# Mutating a minibinder against a Rhodomicrobium metallopeptidase

The target is a neutral zinc metallopeptidase from Rhodomicrobium.

Target sequence: MHMPSGEPRTHEDFEVAARAIWRDLPEQFRAVLGDVTVEVADFADAETLQDLSIRDPYELLGLYHGVGLPSKSVSDPMCLPDRIFLYRIPILNYARENREPVRGVIHHVLIHEIGHHFGFSDADMDEIESGG

Starting binder sequence: GEEEIIYLLRAAARLFFRAVDRLNGGDDGGASRKYKLKYDERELREVRTKTLTAMRKYLEKNGYPPEMIREVITQAKELLQIIIPLLLQ

Computed backbone of the complex, before any changes:
């Protein structure tokens, strides 16, 4: 099955799509987000895959890299923005295998990685869930 | 103040996204990365309800003022209502 004409394909296409998706986020959602940069790469680098114990680079479609919002403070004013990586080739492969629009896959990967931008450790989340 | 409310809204959002990951067949705290293109709206609404319940119980147990709890839960509910359509696209 061929991908539809006009789908994002190139590095630049992915950057344009990511920028549009981010711009179109509802204001109430954007209001709780901080500074995040979205970067596009063909694949995660070897160090990243090794750190995540991922043997197949096609398994990683995106990654959140940063400390998350709870860890940012006024005592660290030089803190760099968190980064979201979109991995172009894995995303294209996933879209083809699943017969899904490429832009739709980019959208879902981006929304998912934004969820990690909020940070908090698993221990923090376990405490909240058990506090009931 | 307002800074604490925003902090708690972010906690609610994170808790929600963690529960959403579990719907994807996600790990039990591992670093596995899996994406699912389609969610069931009913499941997302149930996760939202469970998230808000957990947040309310946590805030009550830790002695937060009732008016702050009400405000945080109200705003968290509105925020998660905005996030759900994004996941359904």
């Amino acid at each position: 099955m061929h991908m539809p004409s006009g789908e994002p394909r190139t590095h630049e296409d992915f950057e344009v799509a990511a920028r549009a998706i981010w711009r179109d986020l509802p204001e109430q959602f954007r209001a709780v987000l901080g500074d995040v940069t979205v970067e596009v790469a063909d694949f995660a680098d070897a160090e990243t895959l090794q750190d995540l114990s991922i043997r197949d680079p096609y398994e990683l479609l995106g990654l959140y890299h940063g400390v998350g919002l709870p860890s940012k403070s006024v005592s660290d004013p030089m803190c760099l923005p968190d980064r979201i990586f979109l991995y172009r080739i894995p995303i294209l492969n996933y879209a083809r295998e699943n017969r899904e629009p490429v832009r739709g896959v980019i959208h879902h990967v981006l929304i998912h990685e934004i969820g990690h931008h909020f940070g908090f450790s698993d221990a923090d989340m376990d405490e909240i869930e058990s506090g009931g | 103040g307002e800074e604490e409310i925003i902090y708690l809204l972010r906690a609610a959002a994170r808790l929600f996204f963690r529960a959403v990951d579990r719907l994807n067949g996600g790990d039990d705290g591992g670093a596995s990365r899996k994406y699912k293109l389609k969610y069931d709206e009913r499941e997302l609404r149930e996760v939202r309800t469970k998230t808000l319940t957990a947040m309310r119980k946590y805030l009550e147990k830790n002695g937060y003022p009732p008016e702050m709890i009400r405000e945080v839960i109200t705003q968290a509910k509105e925020l998660l209502q905005i996030i759900i359509p994004l996941l359904l696209q």

All structures and binding effects here are computed, so they are plausible estimates rather than measurements.

## Around the target's histidines

The first trial makes D21E, Y58E and Q89E in the binder. D21 hydrogen-bonds to target H112, Y58 rests on target E127 and I128, and Q89 hydrogen-bonds to target H107. The binder's predicted grip loosens greatly. E21 and E89 keep their hydrogen bonds, but E58 loses steady contact and the binder shifts. Trading a ring for a negative charge beside target E127 is a plausible cause.

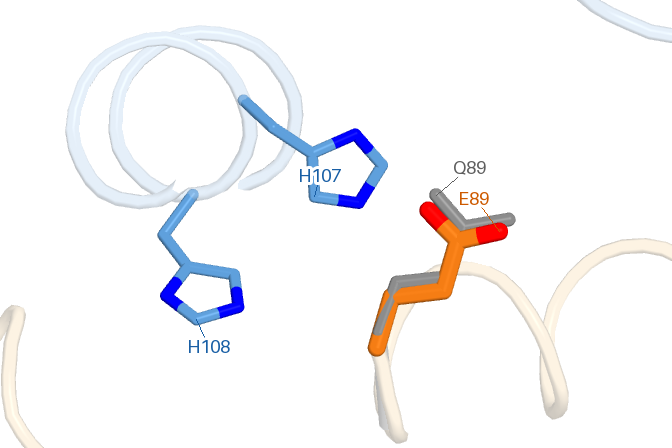
Q89E beside target H107 and H108, with the old side chain gray, the new one orange and target residues blue. Here and below, any dashes link polar atoms that lie close in one sampled model; a bond that most other predictions lack is treated as absent in the text.

Trial 2 pairs F17I with D21L. Binder F17 lies across target I111, G115 and F118, while D21 bonds to target H112. Predicted affinity falls far below the baseline, still the starting design. I17 reaches only G115, and L21 touches H112 without a hydrogen bond. Isoleucine probably cannot cover the surface that the broad ring spans.

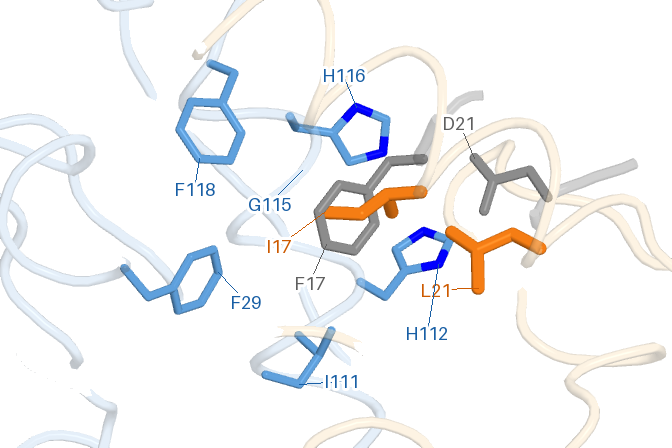
F17I and D21L with target F29, I111, H112, G115, H116 and F118.

Trial 3 combines A13Q, Y35E and L37W. Binder A13 touches target F118, Y35 hydrogen-bonds to target H112 and E113, and L37 sits among target Y94, E100, V105 and H108. Together they sharply weaken the modelled association. W37 finds ample contact, but E35 keeps only a backbone bond to Y94, and Q13 meets target F29 instead of F118. Losses at 13 and 35 may outweigh anything tryptophan offers.

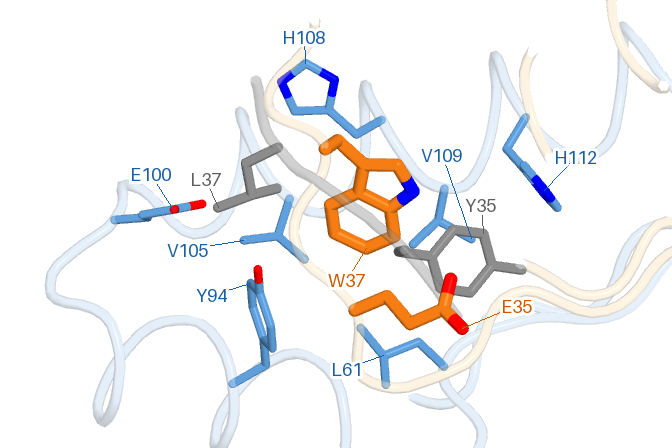
L37W and Y35E with target L61, Y94, E100, V105, H108, V109 and H112.

Trial 4 brings R14V, D21H and L87N. Binder R14 stretches over target F118, G119, F120 and M125, D21 meets target H112, and L87 touches target I111. Here, predicted binding gets much worse. The variant has no reliably placed structure on the target, so its contacts cannot be read. Valine may be too short for the surface under position 14.

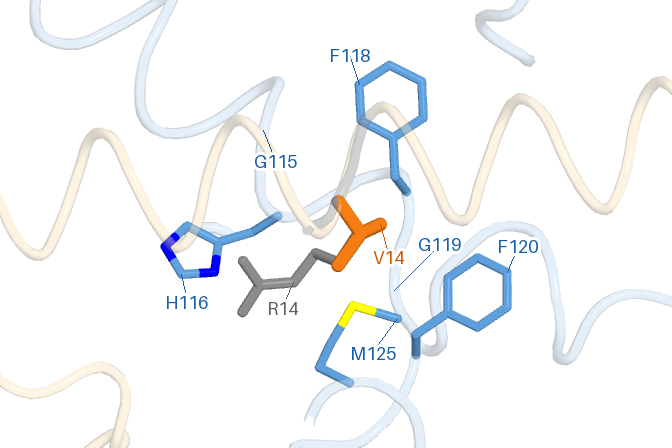
R14V, laid onto the earlier design's pose, with target G115, H116, F118, G119, F120 and M125.

## Helix 1, the loop and helix 3

Trial 5 joins R10N and R14Y. Binder R10 hydrogen-bonds to the backbone of target V32 and leans on target L69 and F118, while R14 covers the neighboring patch around target F120. The prediction is a much looser complex. Y14 retains broad contact and bonds to target D122, but N10 reaches neither V32 nor L69. That lost reach is the likelier problem.

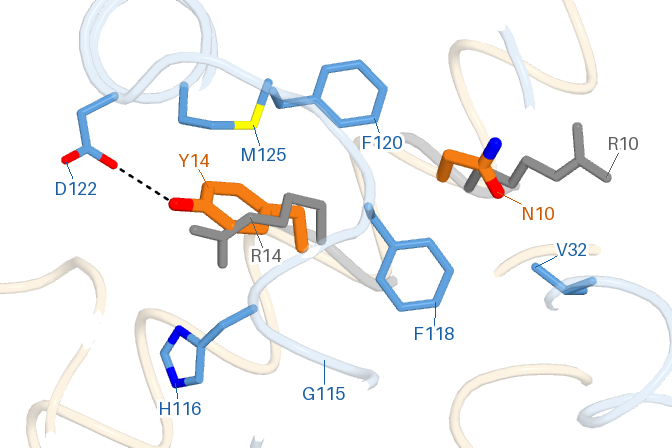
R14Y and R10N with target V32, G115, H116, F118, F120, D122 and M125.

Trial 6 alters the binder by D21W and L37F, replacing the aspartate at target H112 and the leucine between target Y94 and H108. Its predicted grip tightens. W21 keeps a hydrogen bond to H112 and spreads onto target G115 and H116. F37 gives up target E100 and V105 but gains L61 and V109. Both rings probably bury more nonpolar surface, though their contributions cannot be separated. Both mutations enter the baseline.

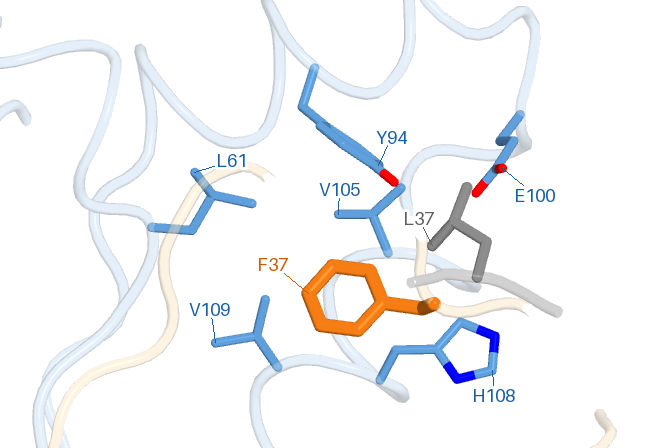
L37F with target L61, Y94, E100, V105, H108 and V109.

Trial 7 tests W21R and N62E. Binder W21 covers target H112, G115 and H116, whereas N62 only grazes target G131 and G132. Computed affinity drops steeply relative to the new baseline. R21 touches H116 and bonds to the backbone of target G119 but leaves H112, and E62 sits near target E127. Lost ring contact and repulsion between like charges could both contribute.

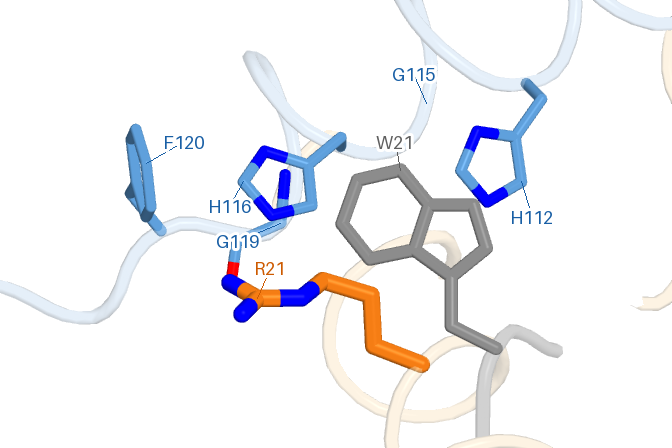
W21R with target H112, G115, H116, G119 and F120.

Trial 8 makes Y35V, I82T and L86S. Binder Y35 makes a backbone bond to target Y94, I82 touches target P26 and Q28, and L86 nestles among target L25, P26, F29, H107 and I111. These mutations weaken the predicted association. V35 and T82 preserve their contacts, but S86 keeps only F29 and a backbone bond to H107. A small polar side chain probably leaves this greasy pocket underfilled.

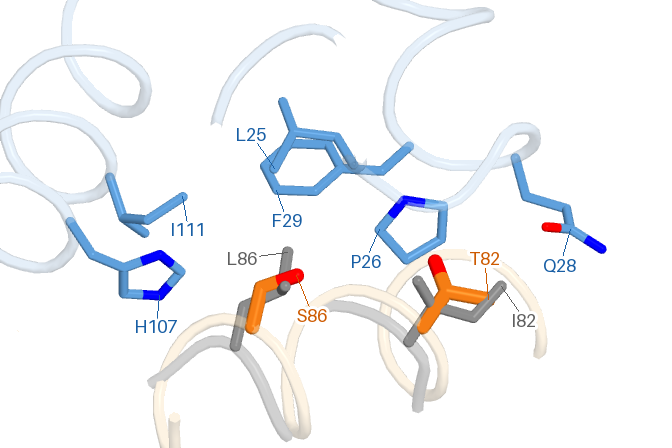
L86S and I82T with target L25, P26, Q28, F29, H107 and I111.

## The face of helix 1 and the short strand

Trial 9 combines R10Q, L15R and R18H. Binder R10 spans target V32, L69 and F118, L15 lies against target M125, I128 and E129, and R18 forms salt bridges with target D122, D126 and E129. Binding is expected to get far worse. The binder shifts, Q10 holds only V32, R15 hardly reaches the target, and H18 loses steady contact. Histidine, short and mostly uncharged, seems a poor partner for the acidic cluster.

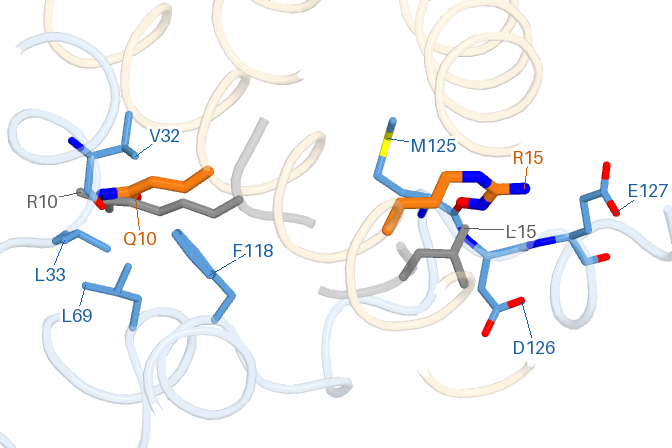
R10Q and L15R with target V32, L33, L69, F118, M125, D126 and E127.

Trial 10 introduces Y7H, L15A and L87M. Binder Y7 rests on target F120, L15 on target M125, I128 and E129, and L87 skims target H108 and I111. This variant is probably looser than the baseline in the prediction. H7 leaves F120, A15 retains only M125, and M87 stays marginal. Binder R18 also loses target D122, so smaller side chains may be loosening their neighbors too.

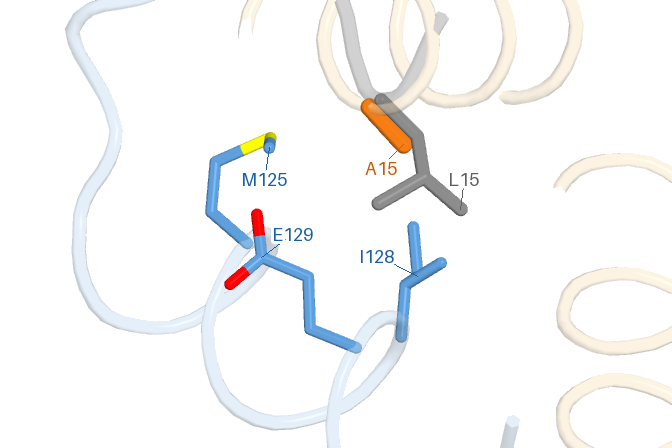
L15A with target M125, I128 and E129.

Trial 11 changes the binder by R10Q and S32T. R10 again starts against target V32, L69 and F118, while S32 pairs its backbone with target L61 and G62 and bonds to target E113. The modelled grip slackens greatly. Yet T32 keeps serine's contacts, and Q10 loses only its nonpolar contact with V32. The contacts do not explain so large a drop, although every replacement of R10 has accompanied one.

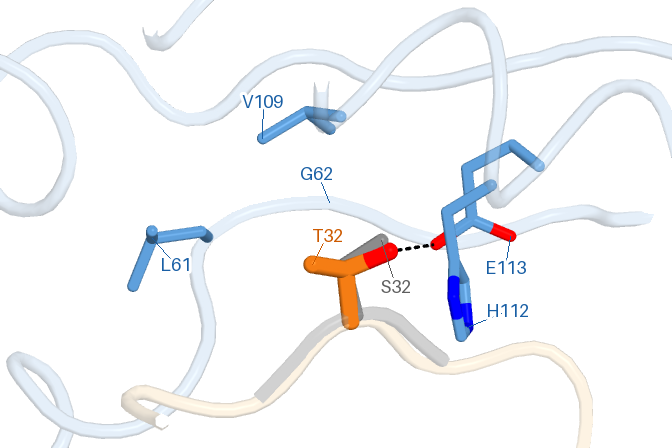
S32T with target L61, G62, V109, H112 and E113.

Trial 12 makes I6K, R14Y and P85N. Binder I6 and P85 have no steady target contact, and R14 covers target F118, G119, F120 and M125, bonding to the G119 backbone. Predicted affinity rises. K6 bonds to the backbone of target A31 and touches target V32, Y14 covers the same patch as arginine, and N85 makes no steady contact. Binder A31 now pairs with target L61 and G62.

All three mutations join the baseline, and none can take the credit alone. R14Y also appeared in trial 5, which suggests that the loss there came from R10N or the combination.

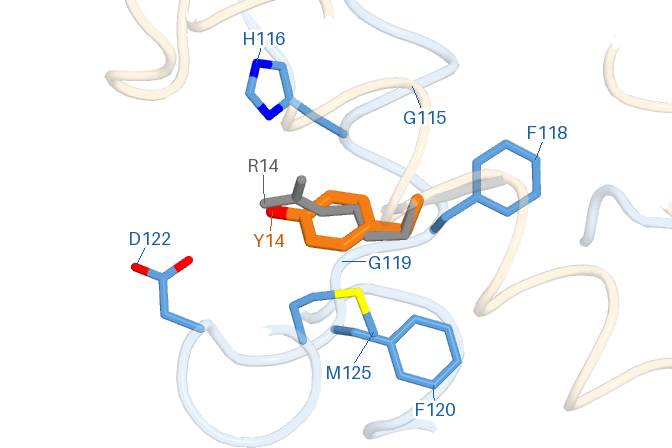
R14Y with target G115, H116, F118, G119, F120, D122 and M125.

## Helix 2 and the target's C-terminal end

Trial 13 tests L9D, G30K and K61Y. Binder L9 touches target V32, G30 brushes the region around target G62, and K61 bonds to the backbone of target G132. The changes weaken the computed association. D9 and K30 make no steady contact, and Y61 lies on target G131 and G132 without the bond. Binder A31 also loses its backbone pairing, perhaps because the strand needs glycine's small size at 30.

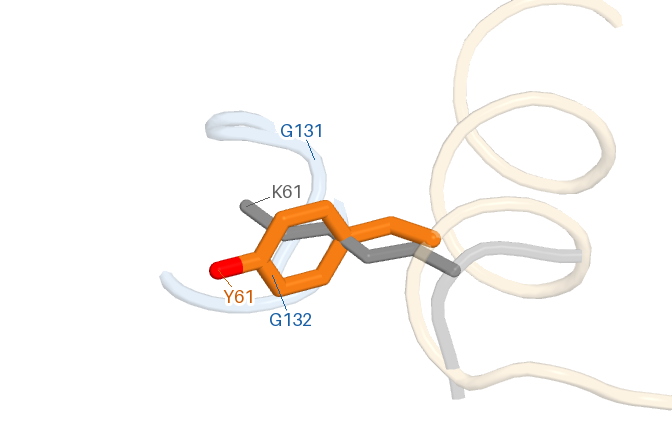
K61Y with target G131 and G132.

Trial 14 enlarges two binder alanines with A11M and A54L. A11 touches target F120, and A54 just reaches target I128 and E129. Predicted binding gets worse. M11 adds I128 and L54 settles against E129, but binder A31 again comes unpaired. The local contacts do not explain the loss, though extra bulk may displace the binder enough to disturb its strand.

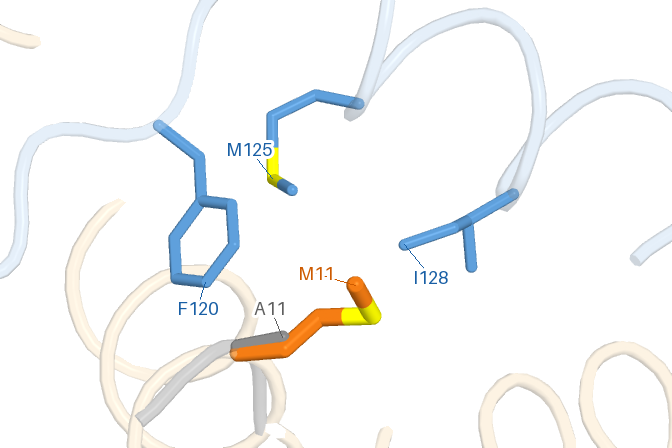
A11M with target F120, M125 and I128.

Trial 15 pairs F17L with K61L. Binder F17 spans target I111, G115 and F118, and K61 bonds to target G132. Expect a much looser complex than the baseline. L17 keeps only F118, the new leucine at 61 merely touches target G131, and binder A31 loses its pairing. As with isoleucine in trial 2, an aliphatic side chain seems unable to replace the ring at 17.

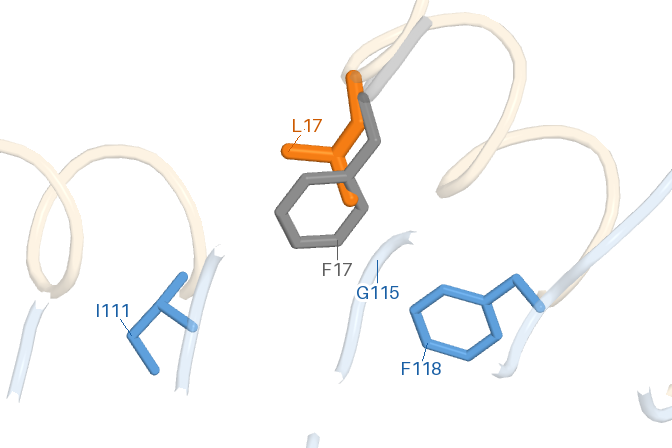
F17L with target I111, G115 and F118.

## Between helix 1 and the strand

Trial 16 applies Y14L, R33K and L87Y. Binder Y14 covers the target's F118 to F120 stretch and M125, R33 pairs its backbone with target E59 and forms a salt bridge with target E97, and L87 skims target H108 and I111. The predicted hold loosens greatly. L14 keeps the same partners and Y87 gains contact, but K33 loses both bonds, and binder A31 comes unpaired. Weaker anchoring around the strand is a plausible reason.

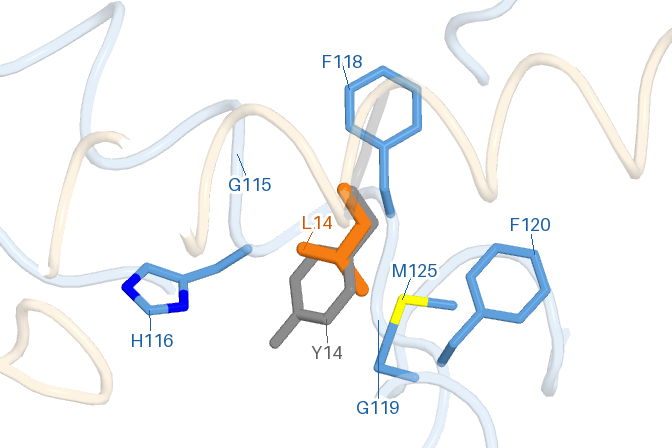
Y14L with target G115, H116, F118, G119, F120 and M125.

Trial 17 makes L9R and A31R. Binder L9 touches target V32, while binder A31 pairs with target L61 and G62 and tucks against target H112. Modelled affinity falls a long way. R9 still touches V32, but R31 has no steady contact, and binder K6 loses its target partners. Arginine is probably too large for alanine's snug site.

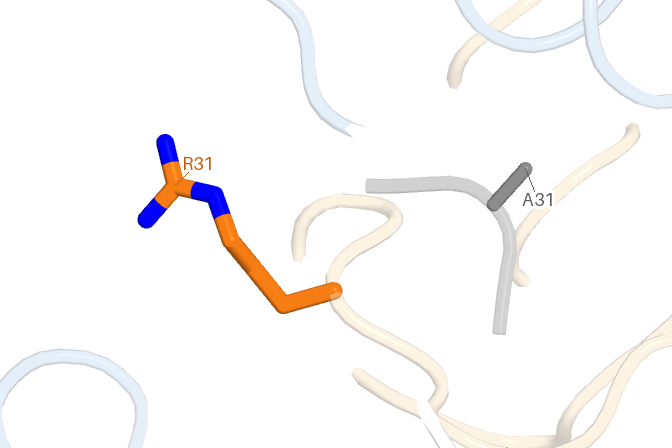
A31R, with the old binder laid onto the new pose and no target residue near enough to draw.

Trial 18 combines K6A, Y14R and G29S. Binder K6 holds target A31 and V32, Y14 covers the patch around target F120, and G29 grazes target L63. The mutations weaken the predicted association. R14 regains its bond to target G119 and forms a salt bridge with target D122, but A6 and S29 make no steady contact, and binder A31 loses target L61. Those losses may outweigh the added polar bonds.

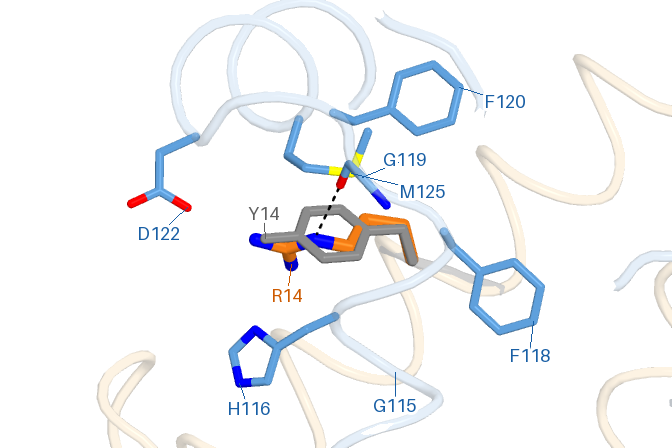
Y14R with target G115, H116, F118, G119, F120, D122 and M125.

## The whole interface

The best design is that of trial 12, carrying I6K, R14Y, D21W, L37F and P85N. It is predicted to bind far better than the start, with a confidently modelled interface.

Final binder sequence: GEEEIKYLLRAAAYLFFRAVWRLNGGDDGGASRKYKFKYDERELREVRTKTLTAMRKYLEKNGYPPEMIREVITQAKELLQIIINLLLQ

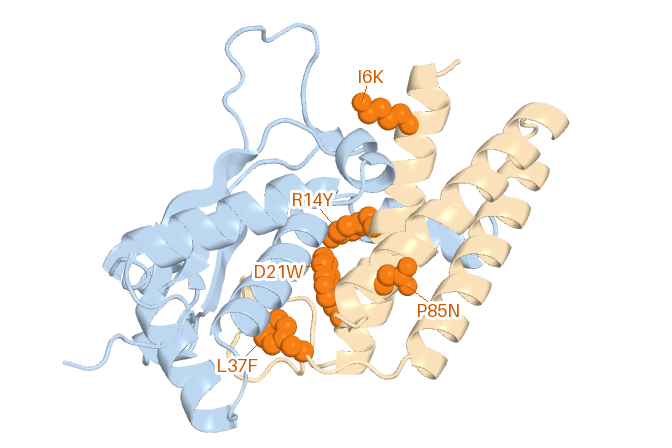
The final complex, with the target pale blue, the binder pale orange and side chains that differ from the start as orange spheres.

Most mutations were tested in groups, so preferences at single positions are inferences. The predictions favor a first helix that lays aromatic rings along the target: binder Y7 on F120, Y14 over F118 to F120, F17 across I111, G115 and F118, and W21 against H112 and H116. Long, positive side chains flank them, with binder K6 and R10 reaching the backbone at target A31 and V32, and R18 meeting target D122, D126 and E129.

They also favor nonpolar bulk at binder L15 and Y58 near target M125 and I128, F37 beside target Y94, and L86 beside target F29. Small residues at binder positions 29 to 32 appear to let the strand lie against target L61 and G62, with binder R33 securing its end.

The predictions disfavor shortening binder R10 or R18, removing the rings at 17 or 21, crowding the strand, and placing acidic side chains near target E127. A new local contact seems worth little if that backbone pairing is lost.